User: The surface this minibinder covers is a stretch of beta strands and an adjoining loop on a Tat pathway signal sequence domain protein from Rhodobacterales.

Target: MRQLCAILVAGLATPPLATPALAEAPAPALGLELNTVTEAEGACRLTFLAENALGADLDALVLEAVLFTTQGTVDRLTLFDFGALPAGRPRVRQFDVDGMSCDALGQVLVNGATECAGTGLAPGACIEALRLSSRTGVEVAG

Starting binder: MEFDFEEFLKYNPDAEYFRGYDVEGKKYRVNGRDVYVYTFYNDDEVSMAVVEDGKLVRFERFR

Modelled complex:
Amino acid sequence: MRQLCAILVAGLATPPLATPALAEAPAPALGLELNTVTEAEGACRLTFLAENALGADLDALVLEAVLFTTQGTVDRLTLFDFGALPAGRPRVRQFDVDGMSCDALGQVLVNGATECAGTGLAPGACIEALRLSSRTGVEVAG
Amino acid sequence: MEFDFEEFLKYNPDAEYFRGYDVEGKKYRVNGRDVYVYTFYNDDEVSMAVVEDGKLVRFERFR
């Protein structure tokens, strides 16, 4: 009676070299941190650290702002022109609030963007991705 | 809250200039008060108004 040897092919069960599923791209973000406030010859100088993580260069960013006093009254309306912000590179931008001491400034309210210009960016992309913070006693909200 | 241009114009007659402009408005809660910020704009011009308790508090024309 013939015995057939079962050939145990210990298979190379190669898992395919599984490409891990490509990580989803991070959500777009435009980080603006009020890093310092400095008295500058009758003005309060606001120093922002801007980080464009939108995934595209900004050719122009202009933000609408309302400045409140520490007593909660509207001091002024202004535009902050951040200029061009290359993707993935932190930038420092400074703005002088003339005729105001830093001790009198209570809050910066970012209302919107009059300019959010970049190739492949929808007009609302900057505001939708906005991430505001402050390292100072001056609140930044929006 | 819908922006009422005719009511705004009663107290700000120079604002007739902005008739037909695009207007965006946002509401904020600041120090227990409602604050409304309106932006009037077209291709090249931006103006902002702040309204508190139904009254114009500040208006600025930038361009």

What does that surface offer?

Advisor: The target's strands present hydrophobic V66, F68, L77, L79 and L109 alongside polar E64, N111 and T114, and its loop includes T70 to V74. The binder ends at residue 63, and every target residue discussed is numbered higher. All structures and outcomes here are computed rather than measured. Each variant is compared with the parent, the best design so far.

User: How would R33Q+V37Q+V57M change the predicted interaction?

Advisor: It would weaken it greatly, leaving no reliable pose. In the parent, R33 hydrogen-bonds to target G72, V37 rests against V66 and N111, and V57 meets V74. A polar glutamine beside V66 may be costly, though its effect isn't isolated.

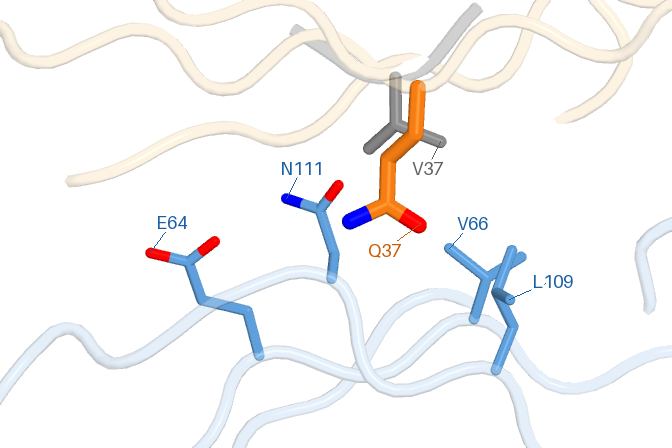
V37Q laid onto the parent's pose, with the old side chain gray, the new one orange, and target E64, V66, L109 and N111 blue. Each close-up shows one of several predicted models, with close polar atoms joined by dashes; the text goes by what most predictions agree on, which may be fewer bonds.

User: Is V50A+E52Q+R58A expected to bind worse?

Advisor: No, better, and it becomes the parent. Binder E52 only grazed the target, whereas Q52 hydrogen-bonds to the backbone of G72 and V74. A58 gives up arginine's backbone bonds to V74 and D75 but still touches L77, while A50 trades V66 for V74. Smaller side chains and a hydrogen-donating amide may together seat the loop better.

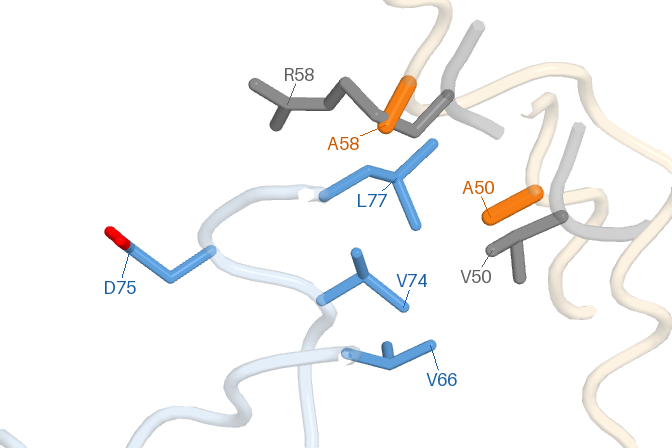
R58A and V50A beside target V66, V74, D75 and L77.

User: Weaker or stronger in the predictions: the binder with V46Y+M48I?

Advisor: Much weaker. Y46 only brushes target T114, where valine sat snugly, and I48 loses methionine's contact with N111. Binder T39 also loses its hydrogen bonds to E64 and N111, suggesting that the new shapes disturb this polar patch.

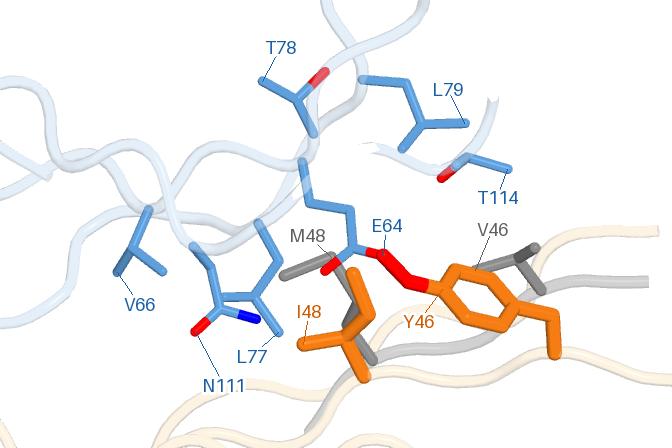
M48I and V46Y near target E64, L77, N111 and T114.

User: Categorise the predicted effect of Y28Q+F62Q: affinity-enhancing, affinity-reducing or affinity-neutral.

Advisor: Strongly affinity-reducing, with no dependable pose computed. The parent's Y28 lies against target L109 and hydrogen-bonds to N111, while F62 covers L77, T78 and L79. Glutamines probably cannot replace that hydrophobic surface.

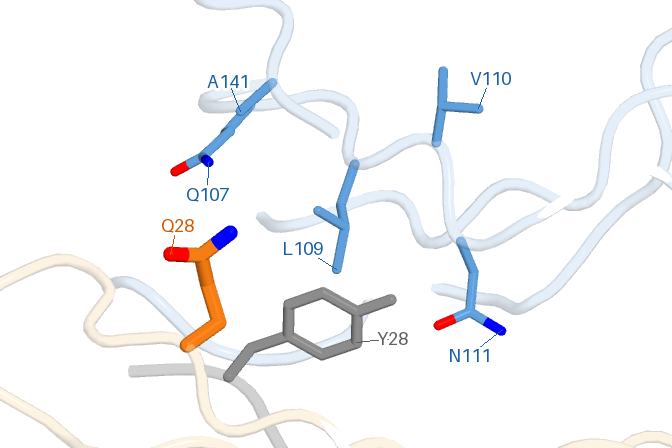
Y28Q beside target Q107, L109 and N111.

User: Could N31K+F62L give a tighter predicted hold?

Advisor: Yes, a tighter hold is predicted, and this becomes the parent. K31 keeps touching target G72 and also reaches T70. L62 covers L77, T78 and L79 just as phenylalanine did, so a ring appears unnecessary there. Either mutation could supply the gain.

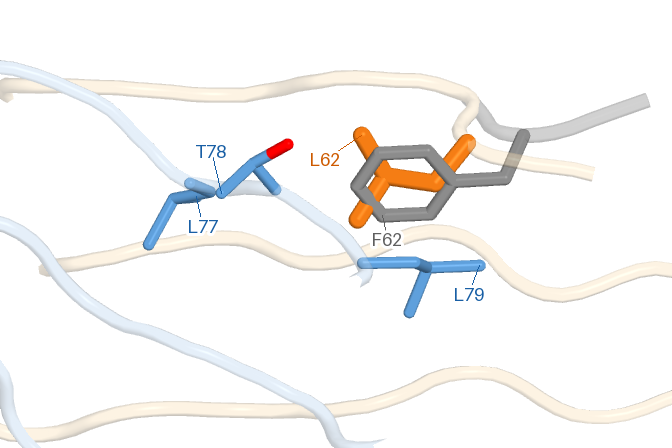
F62L against target L77, T78 and L79.

User: How would R29L+R33H change the modelled interaction?

Advisor: It likely wouldn't change it, so the parent stays. Position 29 has no lasting target contact either way. H33 settles against G72, which arginine only skimmed, while binder Y28 loses its packing against N111.

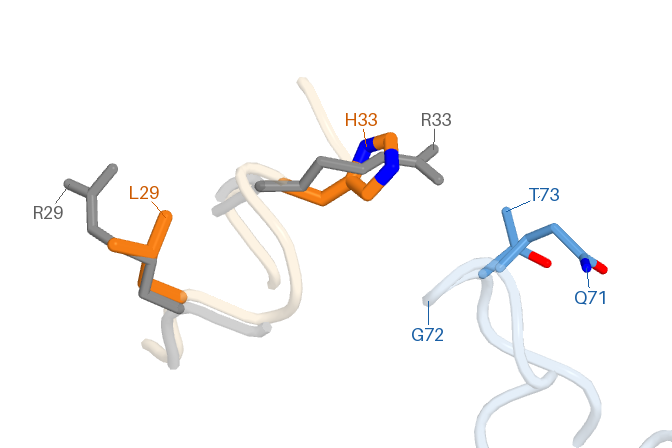
R33H and R29L with target Q71, G72 and T73.

User: Is G25V+K55E predicted to bind worse?

Advisor: No, better, and both mutations are carried forward. Neither position steadily touches the target before or after, and binder Y41 loses a hydrogen bond to target E64, so the contacts don't explain the gain. Valine generally suits a strand better than glycine, which might help the fold.

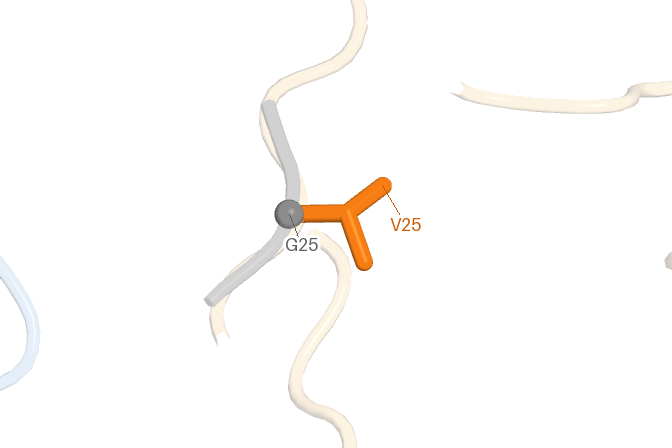
G25V, with no target residue close enough to draw.

User: Is predicted binding weaker or stronger with K31E+R33Y?

Advisor: Weaker. E31 retains the contact with target G72, Y33 now leans on it too, and binder Y41 regains its bond to E64. These contacts offer no clear reason for the decline.

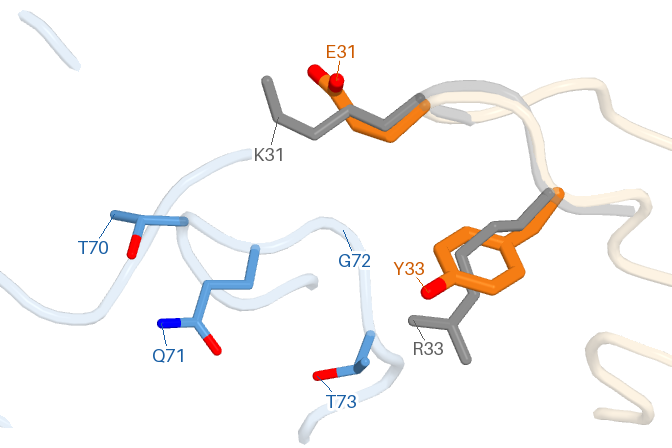
K31E and R33Y beside target T70, Q71, G72 and T73.

User: Which affinity category do the predictions give K26Q+M48V?

Advisor: Sharply affinity-reducing, and the variant cannot be placed with confidence. The parent's K26 hydrogen-bonds to the backbone of target N111, and M48 spans E64, L77 and N111. Valine may be too short for that span, though K26Q could also contribute.

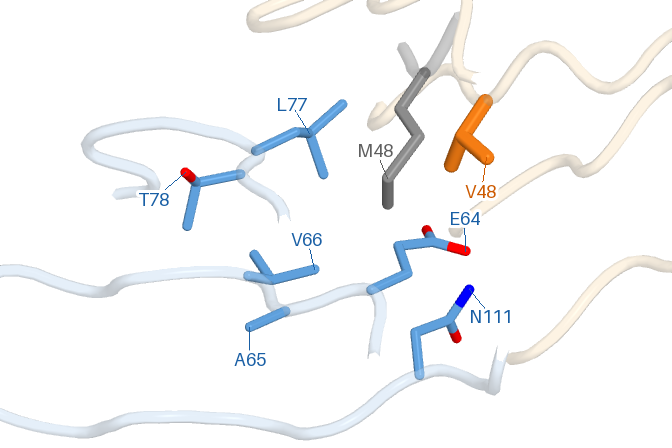
M48V near target E64, V66, L77 and N111.

User: Could V37E+V46D tighten the modelled hold?

Advisor: No, a far looser hold is expected, with no trustworthy pose. The parent's V37 contacts target V66 and N111, and V46 contacts T114. Carboxylates here would probably be costly to bury and could repel target E64.

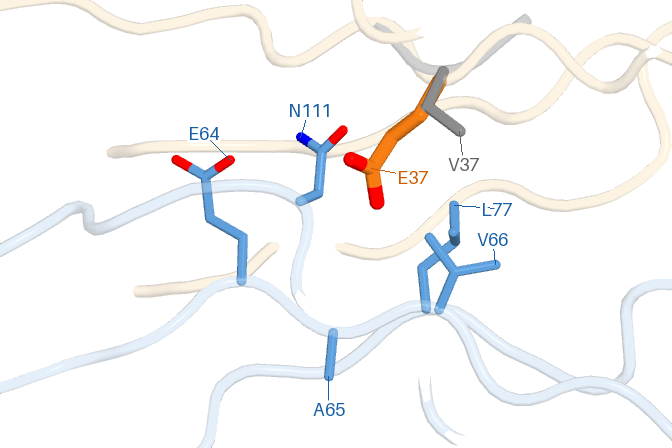
V37E laid onto the parent's pose, near target E64, V66 and N111.

User: How would V37H+V46I change the computed interaction?

Advisor: It would weaken it substantially. Both residues keep their target partners, and H37 even adds a hydrogen bond to N111. However, binder T39 loses its bond to N111 and M48 loses contact with it, so the added bulk may displace useful neighbours.

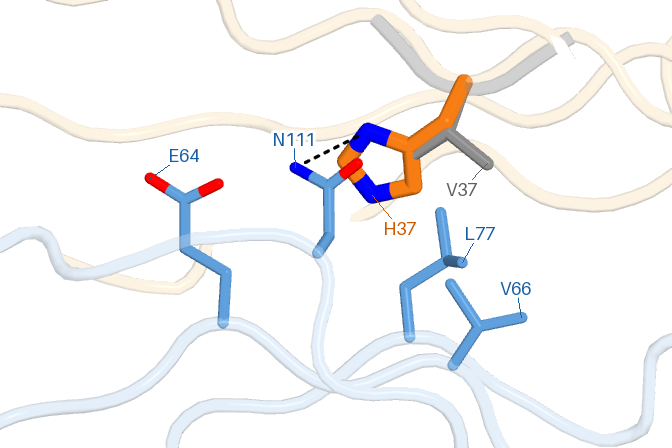
V37H beside target E64, V66, L77 and N111.

User: Is K31L+M48L+Q52R expected to bind worse?

Advisor: Yes, far worse. L31 only grazes the target loop, L48 misses N111, and R52 keeps the backbone bond to G72 but not V74. Binder A50 also loses V74 and L77, although E60 gains L77. The damage seems spread across the interface.

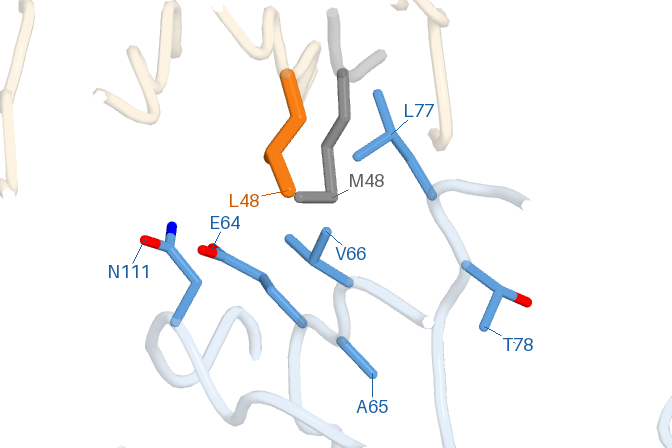
M48L near target E64, L77 and N111.

User: Weaker or stronger, as modelled: the binder with V30M+V37L?

Advisor: Weaker. M30 keeps target F68 and adds Q107, while L37 still meets V66 and N111. No lost contact accounts for this, though the larger side chains may crowd the facing strands.

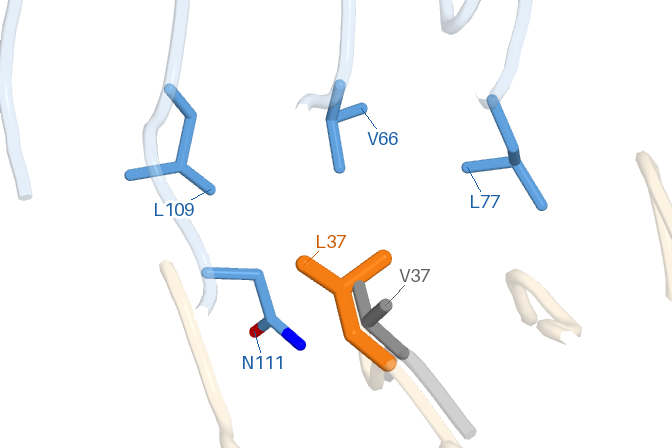
V37L beside target V66, L77, L109 and N111.

User: Categorise V57W+L62V+R63N by predicted affinity.

Advisor: Strongly affinity-reducing. V62 keeps target L79 but loses L77 and T78, N63 forfeits arginine's salt bridge with E115, and binder T39 loses its bond to E64. New loop contacts, including W57 against T73, apparently cannot compensate.

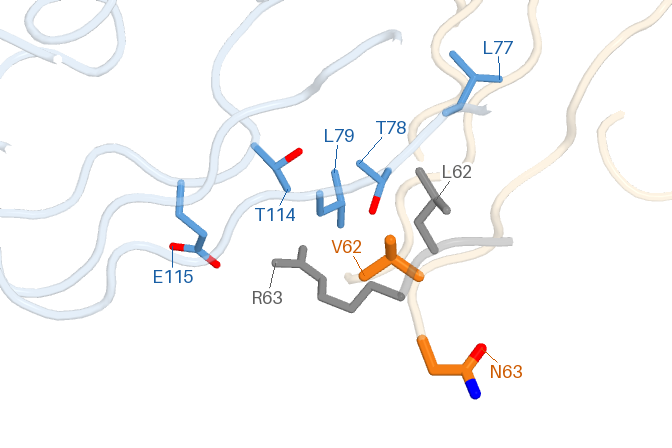
L62V and R63N near target L77, T78, L79 and E115.

User: Could Q52E+V57I give a tighter computed hold?

Advisor: No, a much looser one. I57 still touches target V74, but E52 loses the backbone bonds to G72 and V74, and binder V35 leaves F68. Unlike glutamine, charged glutamate cannot donate a hydrogen bond to a backbone carbonyl, which plausibly contributes.

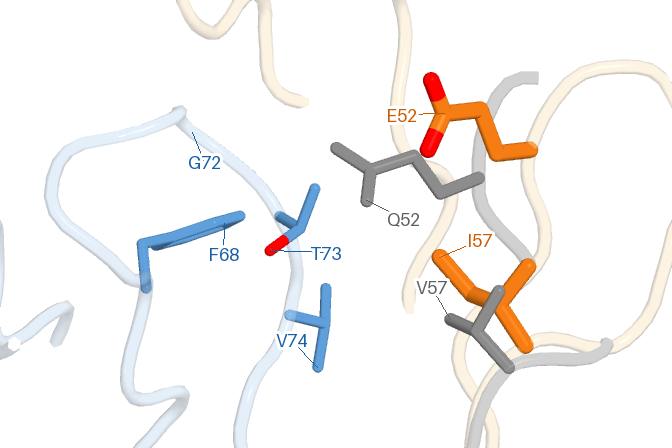
Q52E and V57I beside target F68, G72 and V74.

User: How would V35L+M48Y+F59Y alter the predicted interaction?

Advisor: It would weaken it greatly. L35 keeps target F68, but Y48 loses N111 and Y59 loses a glancing contact with L77. Binder T39 no longer bonds to E64 or N111, and A58 leaves L77. A rigid ring at 48 may wedge the surfaces apart.

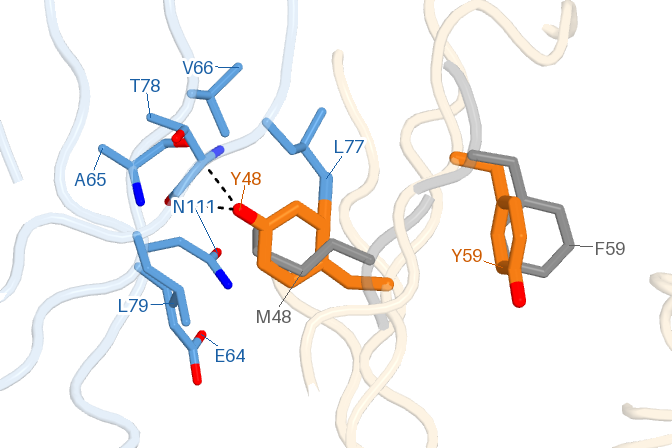
M48Y and F59Y near target E64, V66, L77 and N111.

User: Is V46H+M48K predicted to bind worse?

Advisor: Yes, much worse, and no convincing pose emerges. The parent's V46 touches target T114, and M48 bridges E64, L77 and N111. Lysine could in principle pair with E64, but burying its charge beside L77 may cost more, and histidine may also fit poorly.

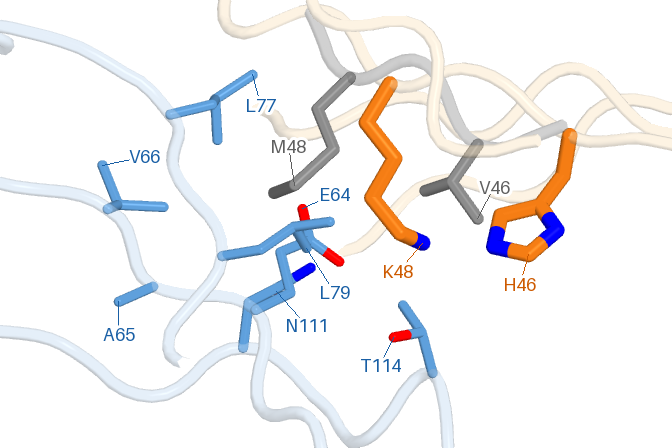
M48K and V46H near target E64, L77, N111 and T114.

User: Is modelled binding weaker or stronger with K31Q+L62Y?

Advisor: Far weaker. Q31 gains a hydrogen bond to the target backbone at T70, as Y62 does at L77 and T78. Yet position 62 stops packing against L77, binder M48 loses N111, and R63 loses its salt bridge with E115. Accommodating the tyrosine hydroxyl may shift the binder's strand.

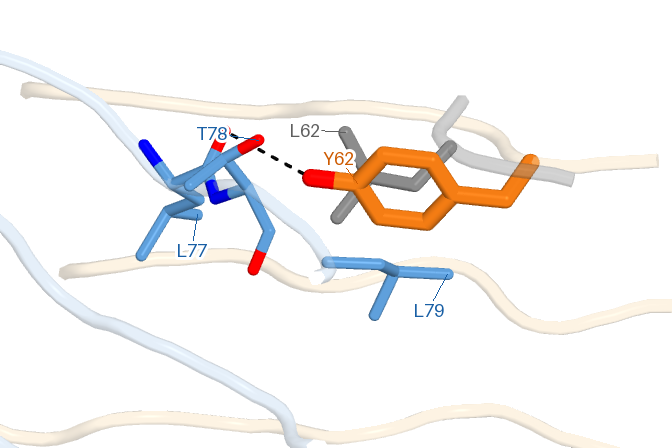
L62Y against target L77, T78 and L79.

User: Which design is best overall?

Advisor: The one carrying G25V+N31K+V50A+E52Q+K55E+R58A+F62L, which has a confidently modelled interface and is predicted to bind far better than the start.

Its sequence: MEFDFEEFLKYNPDAEYFRGYDVEVKKYRVKGRDVYVYTFYNDDEVSMAAVQDGELVAFERLR

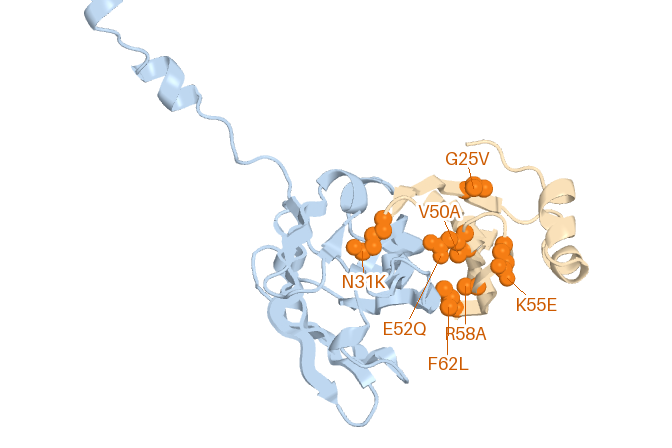
The whole final complex, target pale blue and binder pale orange, with side chains that differ from the start as orange spheres.

User: What does this target want from a binder?

Advisor: The predictions favor compact hydrophobic side chains against the target's strands: V30 and V35 on F68, V37 on V66, V46 on T114, A50 and A58 on L77, and L62 across L77 to L79. They also favor flexible methionine at 48, since every variant replacing it fares far worse.

Around that packing, the preferred design hydrogen-bonds K26, Y28 and T39 to target N111, T39 also to E64, and the neutral amide of Q52 to the loop backbone, while positive R63 pairs with E115.

The predictions argue against extra bulk or charge at binder positions 37 and 46, charge at 52, and shorter or more polar residues at 62. New hydrogen bonds do not appear to repay disrupted packing. Because the mutations come in groups, these preferences for single positions remain inferences.